The target is a predicted transcriptional regulator from Halomicrobium zhouii.

Target sequence: MGMDRLADQVEKERRDVAIFRAVIEHGPIDIASLAAETDLPEHKVRQSVRMLENDGVVEPSQQGTVPPADVEDQVAAINEGVDHLVDRVEELRSVFSEDVQD

Starting binder: MNFFFRIFRLLRRILKYILNELRSSNDDDGSDDFDDDIIDFLQDLIDDIDSFLADKDATVDPDTIEDFISIMSYFVSLFS

Predicted structure:
Amino acid sequence: MGMDRLADQVEKERRDVAIFRAVIEHGPIDIASLAAETDLPEHKVRQSVRMLENDGVVEPSQQGTVPPADVEDQVAAINEGVDHLVDRVEELRSVFSEDVQD
Amino acid sequence: MNFFFRIFRLLRRILKYILNELRSSNDDDGSDDFDDDIIDFLQDLIDDIDSFLADKDATVDPDTIEDFISIMSYFVSLFS
Repeated sequence: MGMDRLADQVEKERRDVAIFRAVIEHGPIDIASLAAETDLPEHKVRQSVRMLENDGVVEPSQQGTVPPADVEDQVAAINEGVDHLVDRVEELRSVFSEDVQD
Repeated sequence: MNFFFRIFRLLRRILKYILNELRSSNDDDGSDDFDDDIIDFLQDLIDDIDSFLADKDATVDPDTIEDFISIMSYFVSLFS
């Protein structure tokens, strides 16, 4: 399995994360407004919203896509392990940046 | 499967790919102490992600998720 397939998957996740963030920041928000906000085609936005709804991280409403009712609880439940992972991955990136300057 | 766990699994796959490339390169080029330290760090990081994925109650905010996406994009670009 090559890095090209992983790159395609990262771009898919990037789109889903951009839409997720836009809903958290601007919801209620409809598909057309999400497409404008993220600069994505409406059919891709609709696909991403459907996936995010299935995962329970956004919800439908008559006024558009909204954050879930428990979004504040989800965001407030910060896991110490997540902060540790971020720090360690950033250390790795720093090491590779130094190696490139070889 | 949960949206957040999908992102962490993708990160794990990218790190595993890098680990395998470094192990192959290290064997071919002889001893490079930099690569050995990085290989150990990568293995420990993958183990930490595996422990994190075993905890199904983990919740992550949007800013942290975007940090992971940026890091994954960096590594994919570097190894492309």

All structures and binding outcomes here were computed, and none was measured experimentally.

## Candidate 1: M1S

The binder's first residue, M1, only grazed target D55. M1S brought a predicted gain and became the template. Serine lay just as lightly against target D55 and V57, and binder F3 lost a backbone hydrogen bond, so the contacts offered no clear explanation.

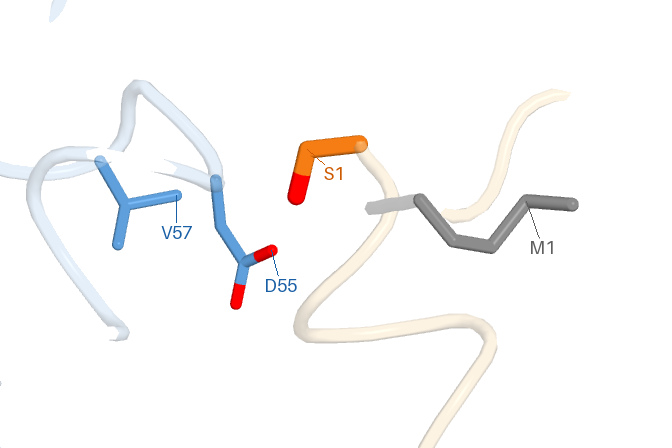
M1S near target D55 and V57, with the old binder laid onto the new pose (old side chain gray, new orange, target residues blue). Only one of the repeated predictions is pictured each time, with dashes for its possible hydrogen bonds; the description keeps to bonds found in a majority of the models.

## Candidate 2: D44Q+D48N

On binder helix 2, D44 brushed target R88 and D48 formed a salt bridge with it. Neutralizing both gave a poorer predicted binder. Q44 hydrogen-bonded to R88, but N48 hardly reached it. Removing two negative charges near an arginine may have hurt, though neither mutation could be singled out.

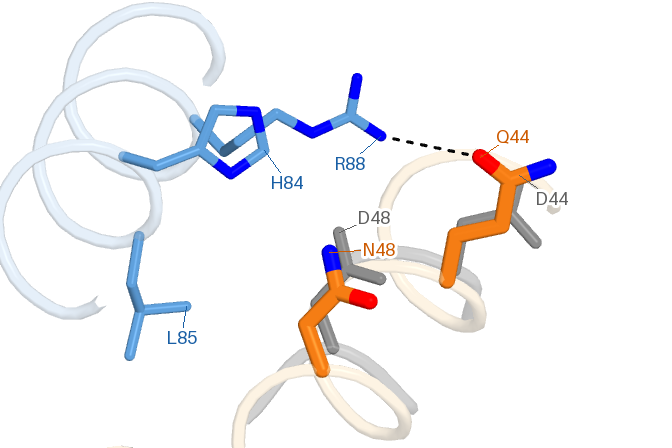
D44Q+D48N beside target H84, L85 and R88.

## Candidate 3: R6W

R6, on helix 1, made salt bridges with target E13, D16 and D55, despite the like charge of target K12 nearby. R6W caused a large predicted loss. The binder could no longer be placed reliably, probably because a bulky, neutral ring could not replace arginine in this acidic patch.

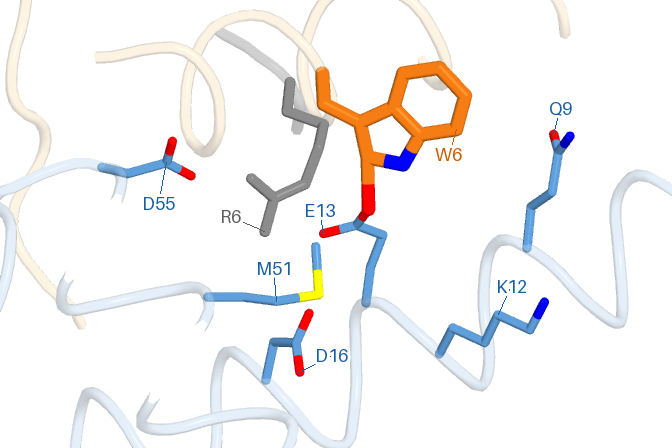
R6W with target K12, E13, D16 and D55.

## Candidate 4: F3V+F41Y

F3, on helix 1, nestled among target D16, V17, F20, L52 and D55, while F41, on helix 2, lay along target R88, E91 and L92. This candidate was expected to be a weaker binder. V3 made only a backbone hydrogen bond to D55. Y41 gave up E91 but hydrogen-bonded to the R88 backbone. The vacated pocket at position 3 was the likelier cause, although it was not tested alone.

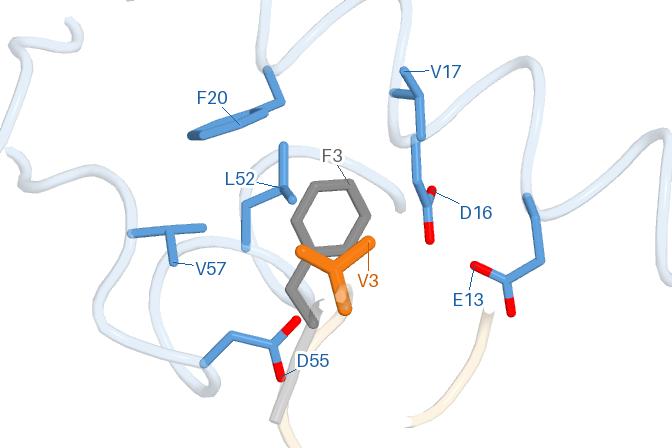
F3V among target D16, V17, F20, L52 and D55.

## Candidate 5: M72F

M72, on helix 3, rested against target V10. A predicted loss followed from M72F. The ring still met V10, but binder I38 slipped off target F96 and binder V76 off target L6. Perhaps the rigid side chain fitted less easily than flexible methionine.

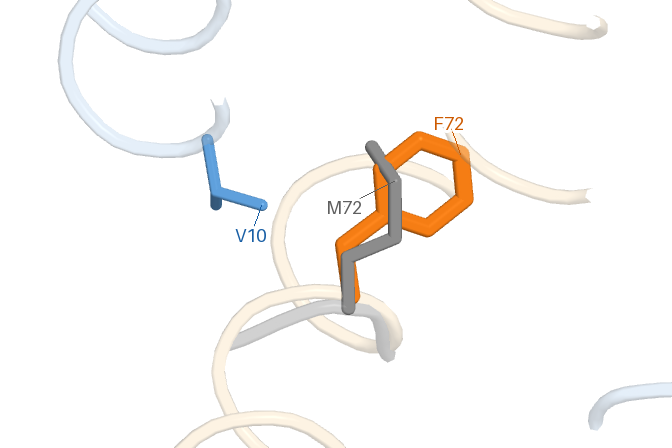
M72F next to target V10.

## Candidate 6: D48Y

This time D48, the salt-bridge partner of target R88, was mutated alone. Predicted binding was essentially unchanged, and the template stood. Tyrosine leaned on target H84 and L85 and hydrogen-bonded to the backbone of target G81, apparently making up for the missing charge pair.

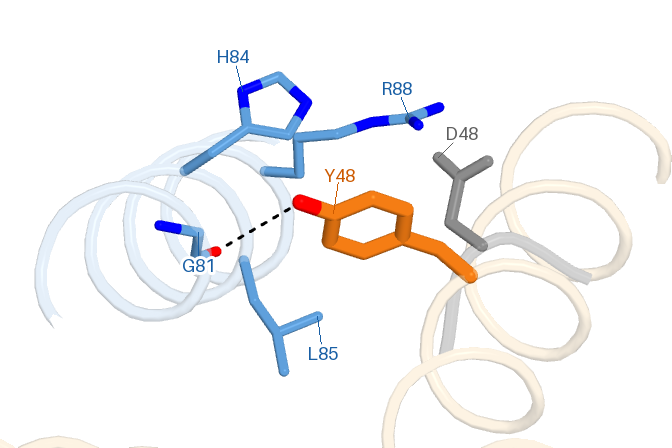
D48Y with target G81, H84, L85 and R88.

## Candidate 7: E21D+P62L

E21, on helix 1, had no lasting contact with the target. P62, at the start of helix 3, touched target F20, R21 and V75. The pair made a better predicted binder, which became the template. D21 remained off the interface and L62 sat against F20 and R21, while binder F4 reached target V75 and binder F68 reached target V89. Leucine may have improved the hydrophobic fit, but its share could not be separated from that of E21D.

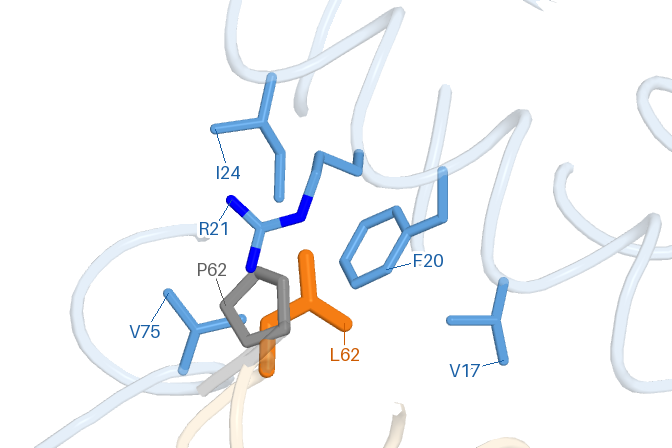
P62L beside target F20, R21 and V75.

## Candidate 8: S73E+V76I

On helix 3, S73 hydrogen-bonded to target R14, and V76 contacted target M3, L6 and A7. The mutations made no real difference to predicted binding and were dropped. E73 formed a salt bridge with R14, and both new residues reached target V10. Binder F4, I65 and E66 lost contacts, possibly cancelling the benefit.

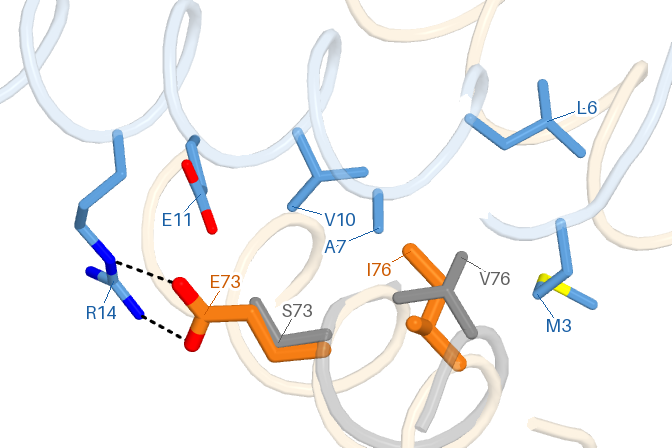
S73E+V76I with target M3, L6, A7, V10 and R14.

## Candidate 9: M72Q+Y74A

M72 contacted target V10, while Y74, also on helix 3, lay against target R93 and hydrogen-bonded to the backbone of target S97. The result was a predicted loss. Q72 and A74 still touched V10 and R93 respectively, but the hydrogen bond was gone. A polar amide beside valine may have been unfavorable, as may the smaller surface that alanine offered R93.

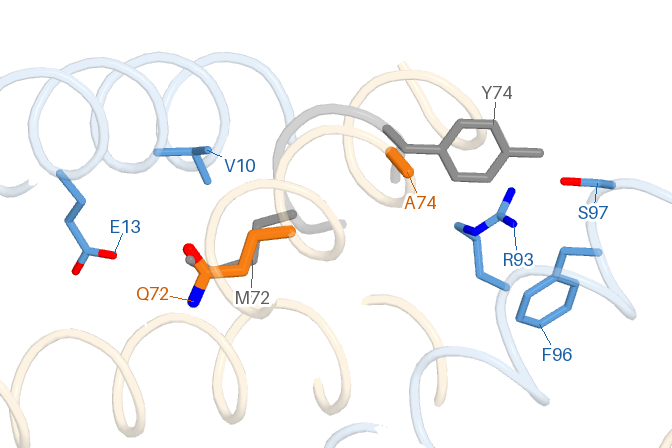
M72Q+Y74A near target V10, R93 and S97.

## Candidate 10: L62R

The template's L62 sat against target F20 and R21. With L62R, the design was expected to be a much weaker binder. Arginine only skimmed target F20, I24 and V75. A positive charge probably suited neither this greasy patch nor the neighboring R21.

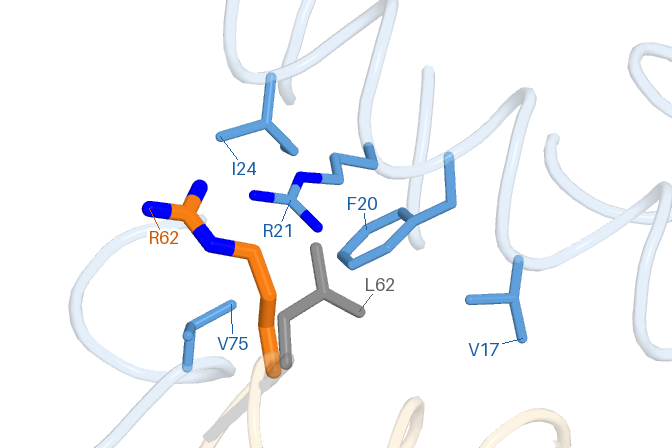
L62R with target F20, R21, I24 and V75.

## Candidate 11: Y74E

Y74, which touched target R93 and the S97 backbone, was now mutated alone. Y74E yielded a predicted gain and was carried forward. Glutamate stayed against R93 and added a salt bridge to it. Since both alanine and glutamate gave up the S97 hydrogen bond, the charge pairing was the likely advantage.

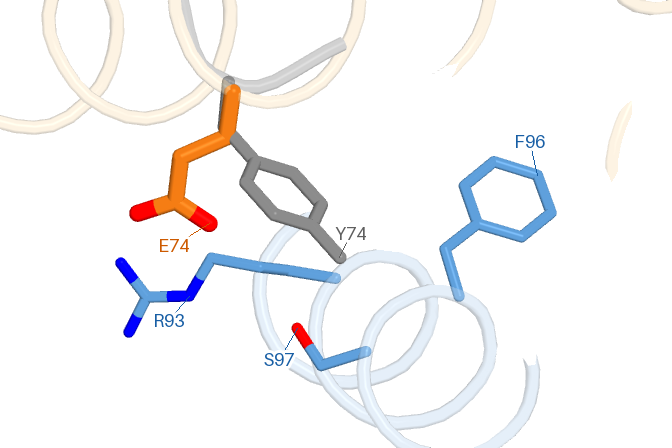
Y74E beside target R93, F96 and S97.

## Candidate 12: F34N+S73E

F34, on helix 2, touched target D99, and S73 hydrogen-bonded to target R14. Predicted binding stayed about level, so the template was retained. N34 fell out of contact, while E73 again paired with R14 and touched target V10. Either both mutations mattered little or their effects offset each other.

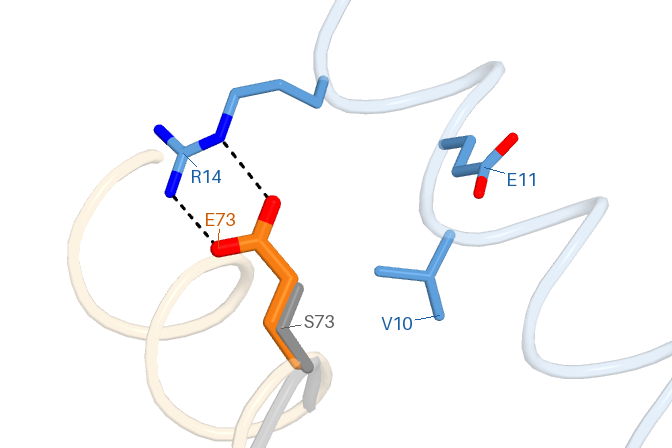
S73E with target V10, E11 and R14.

## Candidate 13: A58L+D61M

In the loop before helix 3, A58 lightly touched target N79. D61 contacted target I78 and shared a backbone hydrogen bond with target A76. This was a far poorer predicted binder, with no dependable placement on the target. Larger hydrophobic side chains may have disturbed the meeting of binder and target loops, but no contacts were available to check this.

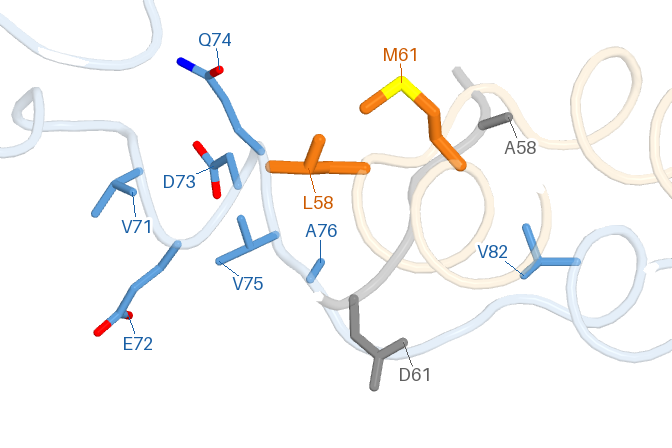
A58L+D61M laid onto the template's pose, near target Q74, V75, A76 and V82.

## Candidate 14: R13L

R13, on helix 1, lay against target L6 and hydrogen-bonded to target Q9. R13L brought neither a predicted gain nor a loss and was set aside. Leucine kept only the L6 contact, suggesting that the hydrogen bond was dispensable.

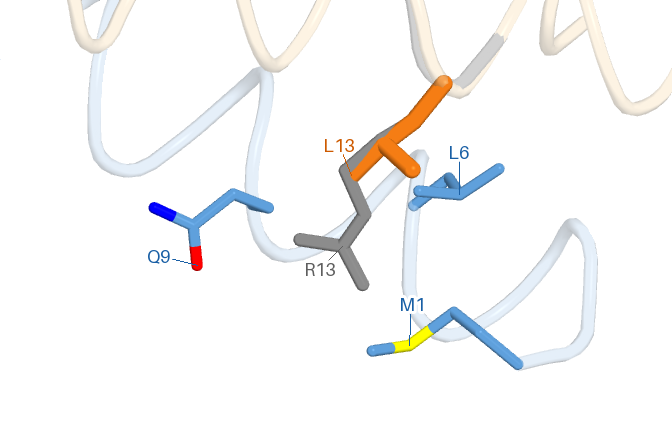
R13L next to target L6 and Q9.

## Candidate 15: D63W

D63, early in helix 3, formed a salt bridge with target R21. D63W left the design a poorer predicted binder. Tryptophan rested against R21, but that contact seemingly did not repay the lost charge pairing.

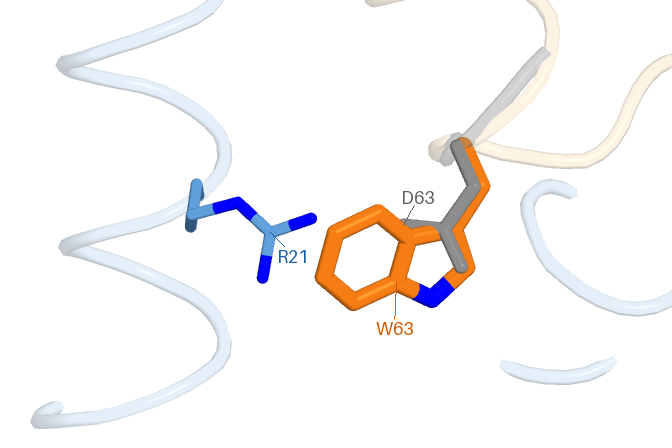
D63W beside target R21.

## Candidate 16: L42M+L45I

On helix 2, L42 touched target L92 and L45 touched target V89. Together the mutations produced a predicted gain and were kept. M42 reached target F96 as well as L92, and I45 spanned target R88, V89 and L92. Binder T59 also gained hydrogen bonds to the backbone of target E80. The reshaped side chains probably filled this hydrophobic face better, though neither was tried alone.

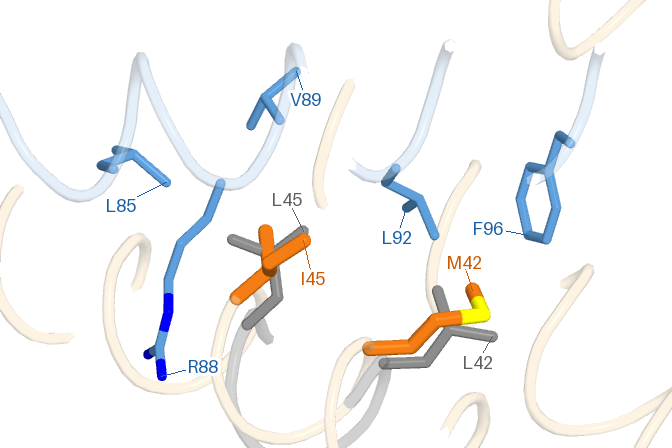
L42M+L45I against target R88, V89, L92 and F96.

## What the predictions favor

Candidate 16 was the best design overall. It carried M1S+E21D+L42M+L45I+P62L+Y74E and was expected to be a far stronger binder than the starting design.

Final binder: SNFFFRIFRLLRRILKYILNDLRSSNDDDGSDDFDDDIIDFMQDIIDDIDSFLADKDATVDLDTIEDFISIMSEFVSLFS

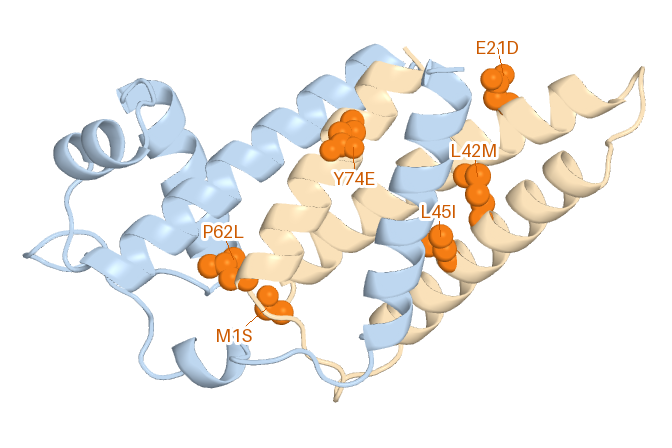
The final complex, with the target pale blue, the binder pale orange and the mutated side chains as orange spheres.

The predictions favor hydrophobic side chains shaped to two target helices. On one, binder F41, M42, I45, F68 and F75 covered the stretch from target V86 to F96. On the other, binder F3 and L62 met target F20, and binder M72 met target V10.

They also favor complementary charges around that packing: arginine at binder position 6 for target E13, D16 and D55, and acids at 63 and 74 for target R21 and R93. Positions 13 and 48 tolerated quite different side chains, and a new salt bridge from 73 brought no net predicted gain in either pairing.

The predictions argue against tryptophan at 6 or 63, arginine at 62 and phenylalanine at 72. With less certainty, because these came in paired mutations, they also disfavor a small residue at 3, a polar one at 72, neutralizing both 44 and 48, and bulky hydrophobic residues at loop positions 58 and 61.